# An antibody Fv against a Roseococcus RelE/StbE family toxin

The surface covered by the binder, on an addiction module RelE/StbE family toxin from Roseococcus, comprised one face of a helix near the N-terminus, adjoining strands and loops, and the short C-terminal helix. All structures and binding outcomes described here were computed, and none was tested by experiment.

Target sequence: MSGELPVHWSPAALRDLDGVLAYLTAQNPLAAERLVEEILDASDSLATLAHRGKPGRVPGTREMLTDRPYVLVYRVEEGQGVRVLRLWHAAIIR

Starting heavy and light variable domains: VH: EVQLVQSGAEVKKPGESLNISCKASGYTFTDYLIAWVRQLPGKGLEWMGIIDPEVSFIRYSPSFQGQVTISADKSISTAYLQWRSLKASDSAVYYCARVIPGGIGFDLWGRGTLVTVSS VL: QSVLTQPPSVSGAPGQRVTISCAGSSSNIGLSDTVYWYQQLPGTAPKLLIYGKNNRASGVPDRFSGSKSGTSASLAITGLQAEDEADYYCQSLDYKDGDQIVFGTGTKVTVL

Modelled complex:
């Protein structure tokens, strides 16, 4: 039953996550921790559900909504797994 | 220091093309989104669109879709705003601004580029 | 197109408190958990003052504060000083007809 893909965050995506955490922590530290946990759980789900996101605005990417206004932008790379490219505020992509 | 450096003031005639620039320095250009904001003489601020230079994503405000072209050259950390054919109503100050990570506000602004279009 | 409505001008004497309203709707301020405020000194670019619930940007004095109630937001300036004479803009996200960044109409603060 193995079908897990490695999930990697690009340097840009990691900096996006740090920015989101800093932004939300300044406002509500407890909510920030919960949201980051939800984002990481969503990212981890891509190991077995790599196509759960919709086709993205950028060709070759997929987009997955989290429970908050943030969207994971990722690519499924043959032979390498899933690469998270960015974490956008949903308003950016509409 | 961290800054956005915009190209200088322009005096143009209707029908001419124009490309104005916004160069980032002191930070990693591709880590942030860049927005363009128009300010008509004596008026308020209008959001024109944004670009993510890391993944080459561009989104326009509906009011500016088809009116301008937003682009970037990440090899020189520069964003652009372009017109194919200027109108007198395009006379304004144009700002580039950096989007706050995690939000939709702007924490760093260029000094603005004054564009004057008259016959 | 949605717009956030601000009074065109407010004035106060040095040391006084002034407030600037930012009237929105259920599709923008009523749904957003954050409102941004900018100061634009004459002849200069806007500068971020307030973001989030009431977070001041770096270097902004604590006499500037923001608040939000229902579909409206407000910027308060206490201890008004001559250097506060500027234009002030609110900003929110409008969720109607696709999410859009919207600015307020702007308020000129005059120090008497």
């Amino acid at each position: 039953m193995s079908g897990e893909l490695p999930v990697h965050w690009s340097p840009a995506a990691l900096r996006d996550l740090d920015g989101v955490l800093a932004y939300l922590t300044a406002q509500n530290p407890l909510a920030a921790e919960r949201l980051v946990e939800e984002i990481l759980d969503a990212s981890d789900s891509l190991a077995t559900l790599a196509h759960r996101g919709k086709p993205g605005r950028v060709p070759g990417t997929r987009e997955m909504l989290t429970d908050r206004p943030y969207v994971l932008v990722y690519r499924v790379e043959e032979g390498q797994g899933v690469r998270v490219l960015r974490l956008w505020h949903a308003a950016i992509i509409r | 220091e961290v800054q956005l450096v915009q190209s200088g003031a322009e005096v143009k005639k209707p029908g001419e093309s124009l490309n104005i620039s916004c160069k980032a320095s002191g930070y990693t250009f591709t880590d942030y989104l860049i927005a363009w904001v128009r300010q008509l003489p004596g008026k308020g601020l209008e959001w024109m669109g944004i670009i993510d230079p890391e993944v080459s994503f561009i989104r326009y405000s509906p009011s500016f879709q088809g009116q301008v072209t937003i682009s970037a050259d990440k090899s020189i950390s520069t964003a652009y705003l372009q017109w194919r054919s200027l109108k007198a109503s395009d006379s304004a100050v144009y700002y580039c601004a950096r989007v706050i990570p995690g939000g939709i506000g702007f924490d760093l602004w260029g000094r603005g580029t004054l564009v004057t279009v008259s016959s | 197109q949605s717009v956030l409505t601000q009074p065109p001008s407010v004035s106060g004497a040095p040391g006084q408190r002034v407030t600037i309203s930012c009237a929105g709707s259920s599709s923008n301020i009523g749904l957003s958990d954050t409102v941004y405020w900018y100061q634009q000194l004459p002849g200069t670019a806007p500068k971020l003052l307030i973001y989030g619930k009431n977070n001041r940007a770096s270097g902004v004095p604590d006499r500037f504060s923001g608040s939000k109630s229902g579909t409206s937001a407000s910027l308060a300036i206490t201890g008004l000083q001559a250097e506060d004479e500027a234009d002030y803009y609110c900003q929110s996200l409008d969720y109607k007809d696709g999410d859009q960044i919207v600015f307020g109409t702007g308020t000129k603060v005059t120090v008497l």

Binder residues are marked heavy or light, and all others belong to the target. Numbering is sequential along each chain and follows no antibody scheme. Each design was made from, and compared with, the best one so far, called the parent.

## The strand face and the heavy-chain loops

The first design combined heavy p.Asp52Glu in CDR-H2 with light p.Gly52Ala in CDR-L2, and predicted binding was much weaker. In the parent, heavy Asp52 formed a salt bridge with Arg86 and both hydrogen-bonded to and packed against Trp88, while light Gly52 only grazed Tyr23 and Gln27. The variant could not be docked reliably. Glutamate may have carried the charge too far out, although the light-chain replacement could also have contributed.

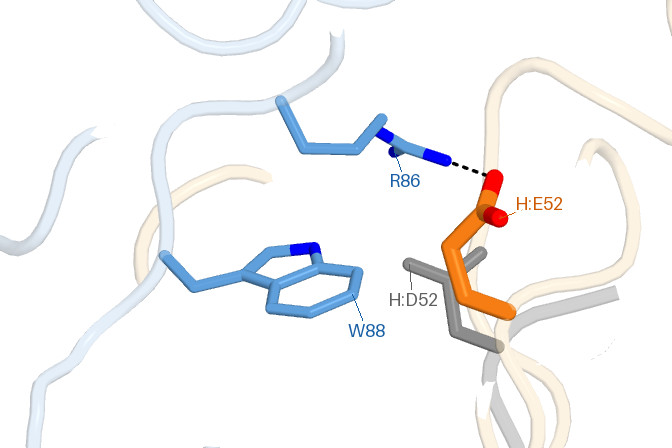
Heavy p.Asp52Glu beside Arg86 and Trp88, with the old side chain in gray, the new one in orange and target residues in blue. Dashes in these pictures mark polar contacts in a single prediction; only those that persist from model to model count as bonds in the text.

Heavy p.Asp52Gln, made alone, was strongly disfavored by the calculation. Again no dependable binding mode emerged. Glutamine is longer than aspartate and has no charge to offer Arg86, so the two designs together suggested that this site needed a carboxylate on a short side chain.

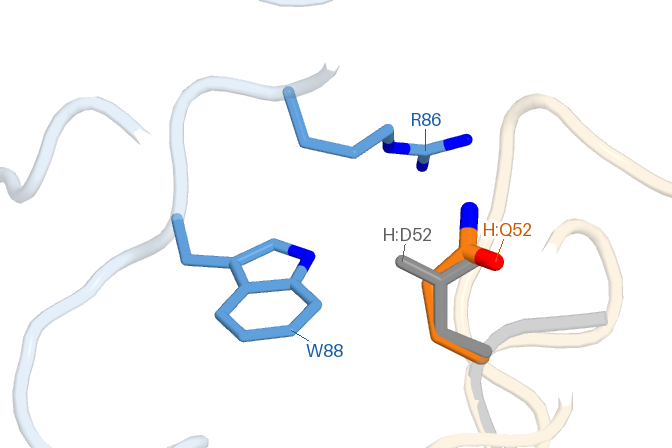
Heavy p.Asp52Gln, laid onto the parent's pose, with Arg86 and Trp88.

For heavy p.Gly102Phe in CDR-H3, the predicted effect was large and negative. The glycine backbone had hydrogen-bonded to Tyr70, whereas the variant found no trustworthy placement. A rigid ring probably could not fit where the loop lay so close to the target. The starting design remained the parent.

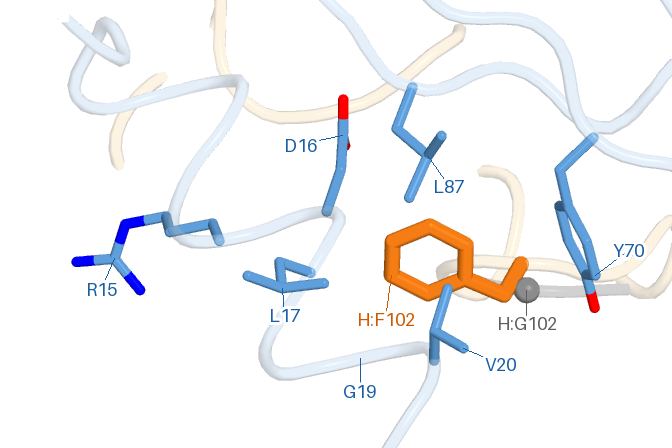
Heavy p.Gly102Phe among target residues including Asp16, Gly19, Val20 and Tyr70.

## Around Arg86 and the C-terminal helix

Heavy p.Glu54Leu in CDR-H2, together with light p.Asp99Ala in CDR-L3, gave stronger predicted binding. Heavy Glu54 had lain against Ala12 and Arg86 without forming a salt bridge, and leucine kept the Arg86 contact. Light Ala99 still packed against Ala91 but gave up the aspartate's packing and salt bridge with Arg94. Leucine may have suited the aliphatic stem of Arg86 better, and an exposed salt bridge can be worth little, but neither replacement could be credited separately. Both were carried forward.

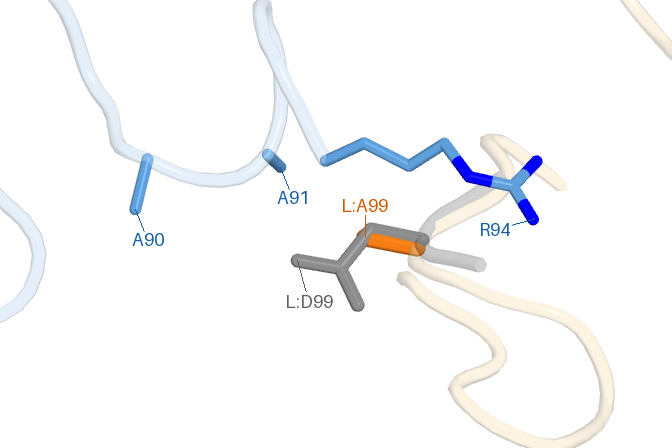
Light p.Asp99Ala with Ala90, Ala91 and Arg94.

With heavy p.Gly103Ala in CDR-H3 and light p.Leu93Arg in CDR-L3, the design was far less likely to bind, by the model. Heavy Gly103 had brushed Tyr23 and His89, and alanine brushed only His89. Light Arg93 exchanged the leucine's packing on Ala91 for packing and a hydrogen bond with His89. The binder shifted, and light Tyr36 lost its hydrogen bond to Tyr23. The new bond seemingly did not compensate for this displacement, which either enlarged side chain might have caused.

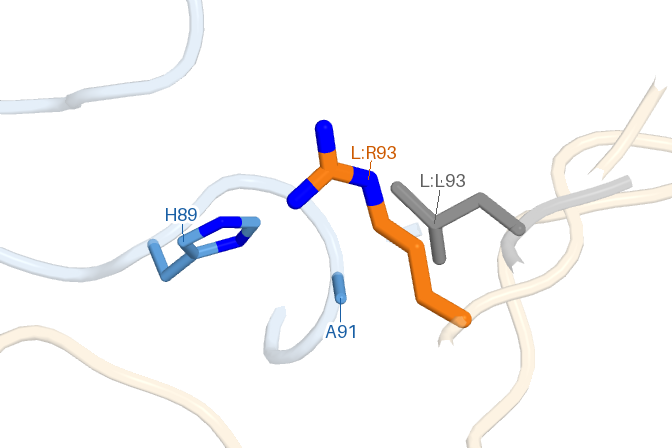
Light p.Leu93Arg near His89 and Ala91.

## The region between Tyr23 and His89

Light p.Thr34Glu in CDR-L1 was favored by the calculation. Threonine had scarcely reached Tyr23 and Gln27, whereas glutamate hydrogen-bonded to both Tyr23 and His89 and packed against the histidine. Its longer side chain, ending in a good hydrogen-bond acceptor, evidently bridged the helix and the strand. Because this replacement was made alone, the gain could be assigned to it, and the design became the parent.

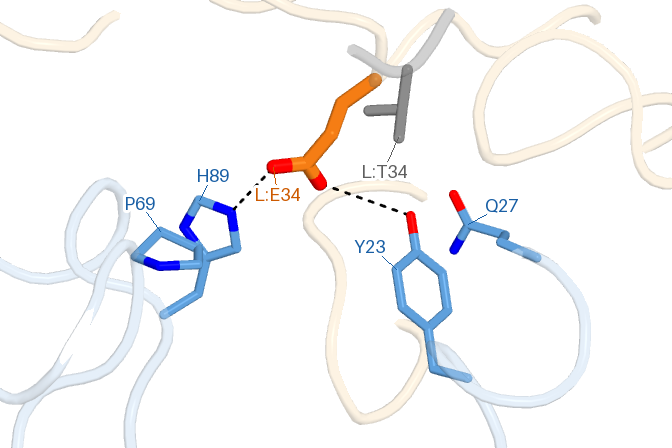
Light p.Thr34Glu with Tyr23, Gln27, Pro69 and His89.

Predicted binding became much weaker when heavy p.Gly103Ile was paired with light p.Asn55His in CDR-L2. Heavy Ile103 packed against Val20 and Tyr23, where glycine had made little contact. Light Asn55 by then only skimmed Ala26 and Gln27, while histidine bonded to the Ala26 backbone and packed against Gln27. However, heavy Pro101 moved from Gly19 to Asp16, Arg86 and the His89 backbone, heavy Gly102 lost its bond to Tyr70, and heavy Ile50 left Ile92. The added contacts thus appeared to come at the cost of displacing CDR-H3.

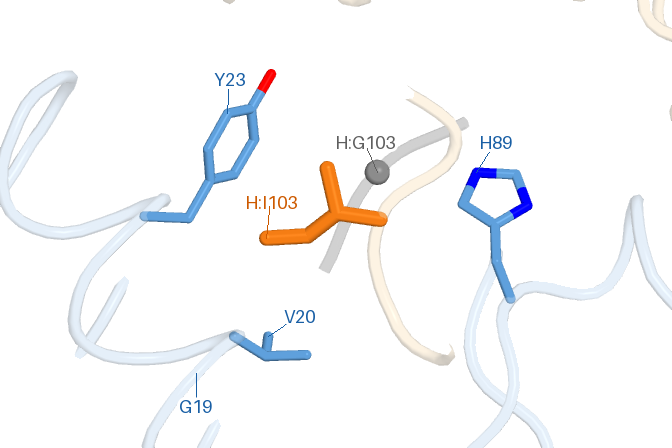
Heavy p.Gly103Ile with Gly19, Val20, Tyr23 and His89.

## CDR-H2 and its neighbors

The predicted effect of heavy p.Leu54Gly was negative. Leucine had packed against Arg86, which glycine hardly reached. This single replacement suggested that side-chain bulk was useful here, although the extra backbone flexibility of glycine may also have mattered.

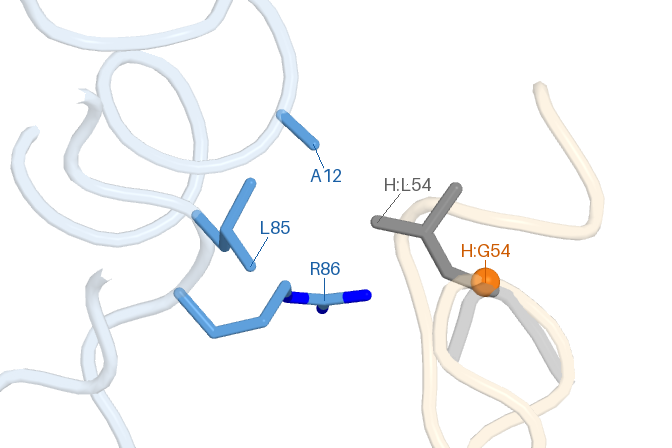
Heavy p.Leu54Gly near Ala12, Leu85 and Arg86.

Heavy p.Phe57Tyr in CDR-H2 and heavy p.Ile104Leu in CDR-H3 left predicted binding essentially unchanged. Tyrosine retained the phenylalanine's packing against Arg57, Val58, Trp88 and Ile92, lost Ile93, and gained a hydrogen bond to the Ile92 backbone. Heavy Leu104 kept the isoleucine's contact with His89 and added Ala91 and Ile92. Both replacements preserved the character of the side chain, which probably explained why they were tolerated, but neither was carried forward.

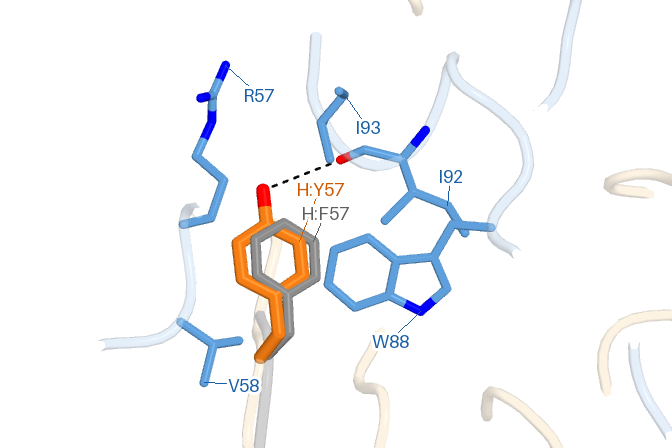
Heavy p.Phe57Tyr with Arg57, Val58, Trp88, Ile92 and Ile93.

## The helix bearing Tyr23

The calculation strongly disfavored heavy p.Gly102Lys combined with light p.Tyr36Arg in CDR-L1. Heavy Lys102 packed against Val20, Tyr23, Leu24 and Tyr70 in place of the glycine's backbone bond to Tyr70, and light Arg36 lost the tyrosine's hydrogen bond to Tyr23. Heavy Ile104 gained Ile92, but light Glu34 lost its bond to His89, heavy Pro101 left Gly19, and light Tyr51 left Ala26. Like phenylalanine before it, lysine probably crowded the loop, and it also brought a charge into largely nonpolar surroundings. The share due to the light-chain replacement was unknown.

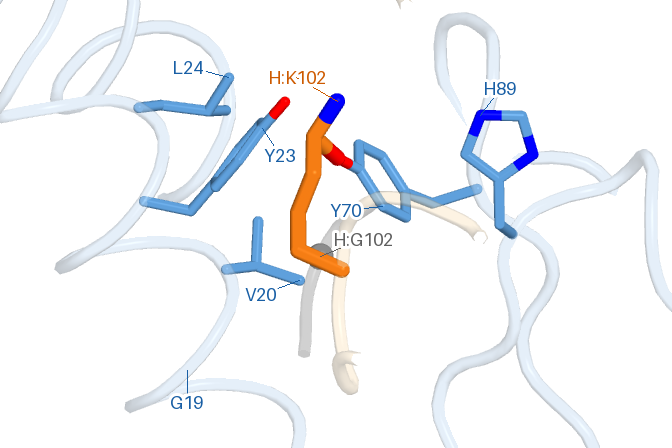
Heavy p.Gly102Lys among target residues including Val20, Tyr23, Leu24 and Tyr70.

A design carrying light p.Tyr51Trp, in the framework next to CDR-L2, and light p.Asn55Ala was less likely to bind, by the model. Tryptophan packed against Ala22 and Tyr23, where tyrosine had covered Tyr23 and Ala26. Light Ala55 stayed as peripheral as the asparagine. Heavy Ile100 and light Tyr36 lost their respective packing and hydrogen bond with Tyr23, and heavy Pro101 left Gly19, suggesting that the larger ring disturbed the fit around the helix.

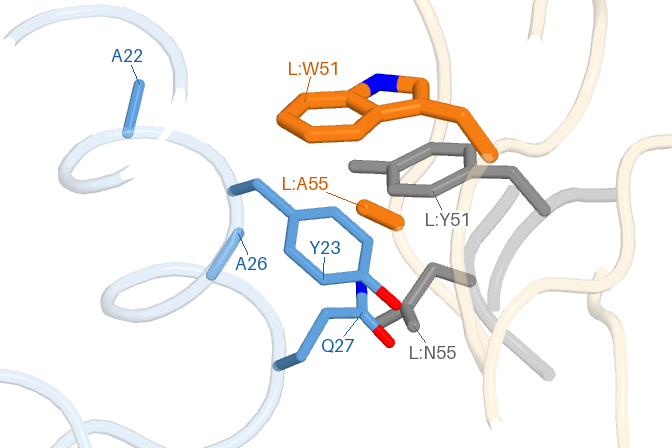
Light p.Tyr51Trp and light p.Asn55Ala with Ala22, Tyr23, Ala26 and Gln27.

## The basic patch at Arg15 and Arg86

Heavy p.Asp31Trp in CDR-H1 with heavy p.Asp52Leu had a strongly negative predicted effect. The aspartates had formed salt bridges with Arg15 and Arg86, respectively, and without them the model could not settle on a complex. Hydrophobic side chains presumably left the arginines uncompensated. Since replacing heavy Asp52 alone had already been damaging, the importance of heavy Asp31 remained uncertain.

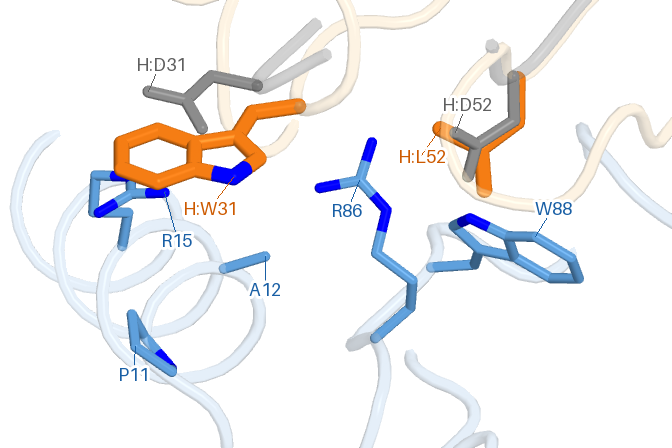
Heavy p.Asp31Trp and heavy p.Asp52Leu, laid onto the parent's pose, near Arg15, Arg86 and Trp88.

Heavy p.Thr30Arg in CDR-H1 and heavy p.Ile100Val in CDR-H3 together weakened predicted binding. The backbone hydrogen bond from heavy Thr30 to Arg86 dwindled to a marginal contact, and valine did not sustain the isoleucine's packing against Tyr23. Heavy Pro101 and light Tyr51 also lost Gly19 and Ala26, respectively. A positive charge near the basic patch, a shortened hydrophobic side chain, or both could have been responsible.

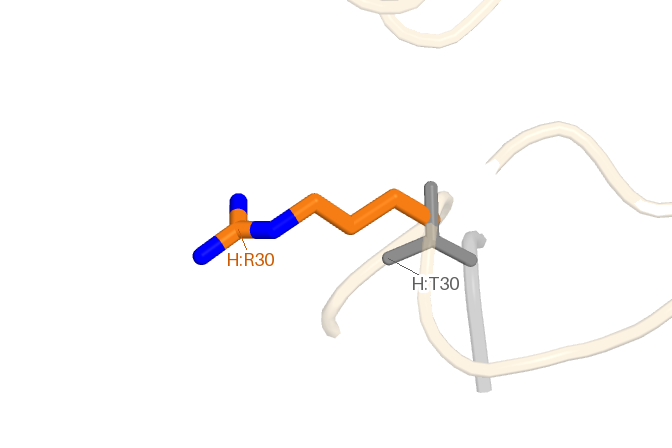
Heavy p.Thr30Arg, with no target residue close enough to be drawn.

Pairing heavy p.Asp52Tyr with heavy p.Gly103Asn made binding much less likely, by the model. No credible arrangement replaced the parent's, in which the aspartate engaged Arg86 and Trp88 and the glycine lay lightly against Tyr23 and His89. The result agreed with earlier replacements at both positions, although their effects could not be separated here.

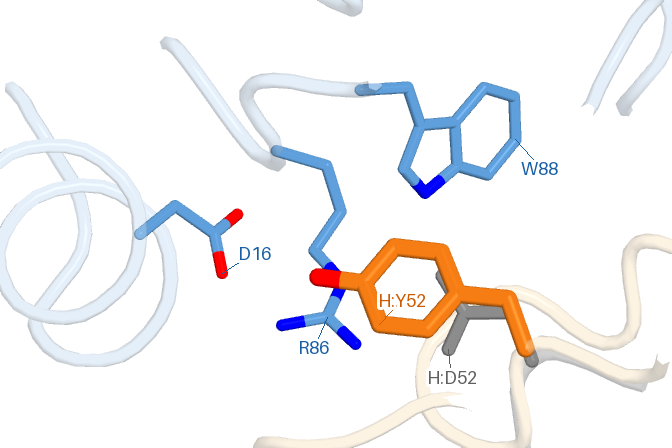
Heavy p.Asp52Tyr, laid onto the parent's pose, with Asp16, Arg86 and Trp88.

## The rim of the interface

Heavy p.Arg59Met in CDR-H2, made with light p.Asn55Gly, was disfavored by the calculation. Heavy Arg59 had hydrogen-bonded to the Ala91 backbone and packed against Ile93 and Arg94. Methionine packed against Ile92 and Arg94 but could not donate that bond. Light Gly55 kept only a faint contact with Gln27. The lost hydrogen bond was the likelier cause, given how little the asparagine had touched.

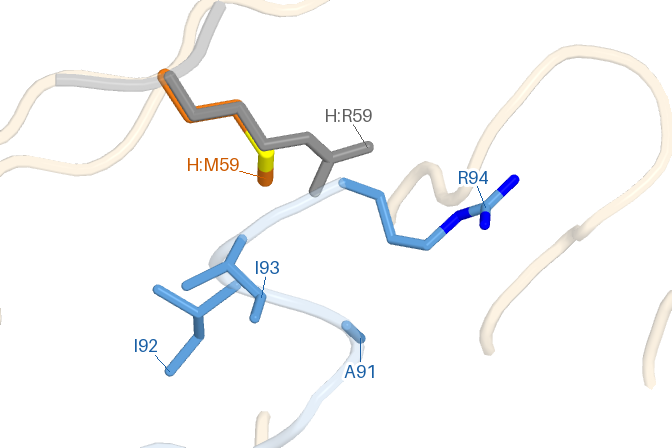
Heavy p.Arg59Met with Ala91, Ile92, Ile93 and Arg94.

For light p.Leu31Ala and light p.Val35Leu, both in CDR-L1, the predicted effect was positive. Neither position touched the target consistently, before or after, so the contacts did not explain the gain. An indirect effect on the loop carrying light Glu34 and light Tyr36 was possible. Both replacements were kept.

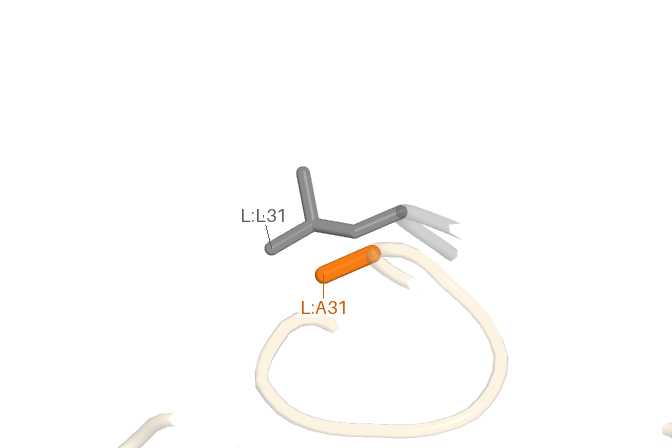
Light p.Leu31Ala, with no target residue near enough to be drawn.

## What the target favored in a binder

The best design carried heavy p.Glu54Leu and light p.Leu31Ala, p.Thr34Glu, p.Val35Leu and p.Asp99Ala. Its interface was modelled with confidence, and its predicted binding was much stronger than that of the starting design.

Best design: VH: EVQLVQSGAEVKKPGESLNISCKASGYTFTDYLIAWVRQLPGKGLEWMGIIDPLVSFIRYSPSFQGQVTISADKSISTAYLQWRSLKASDSAVYYCARVIPGGIGFDLWGRGTLVTVSS VL: QSVLTQPPSVSGAPGQRVTISCAGSSSNIGASDELYWYQQLPGTAPKLLIYGKNNRASGVPDRFSGSKSGTSASLAITGLQAEDEADYYCQSLDYKDGAQIVFGTGTKVTVL

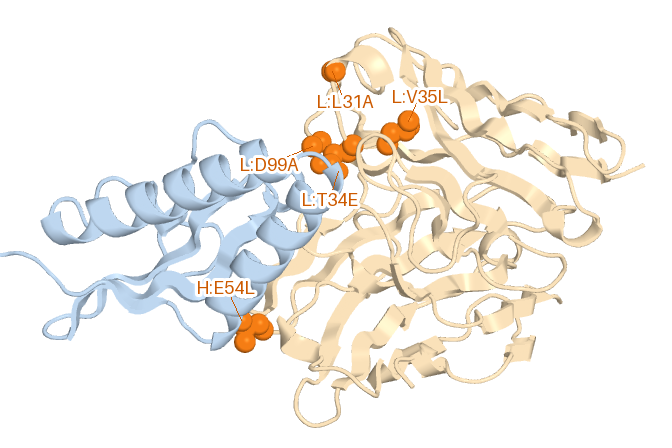
The final complex, with the target in pale blue, the binder in pale orange and the side chains that differ from the start as orange spheres.

At Arg86 and Trp88, the predictions favored the short carboxylate of heavy Asp52, with heavy Leu54 packed alongside and heavy Asp31 pairing with Arg15. Between Tyr23 and His89 they favored a long hydrogen-bond acceptor, light Glu34. Around Tyr23, the preferred designs retained the packing of heavy Ile100 and light Tyr51 and the hydroxyl of light Tyr36. The patch formed by Val58, Trp88 and Ile92 accepted either phenylalanine or tyrosine at heavy 57, and the Ala91 backbone appeared to want a donor such as heavy Arg59. The salt bridge to Arg94 seemed dispensable.

The calculations argued against lengthening or neutralizing heavy Asp52, stripping the side chain from heavy 54, and adding side chains at heavy Gly102 or Gly103, although the latter was never replaced alone. New contacts were disfavored when they came with displacement of CDR-H3 or loss of the hydrogen bonds to Tyr23, His89 and Tyr70.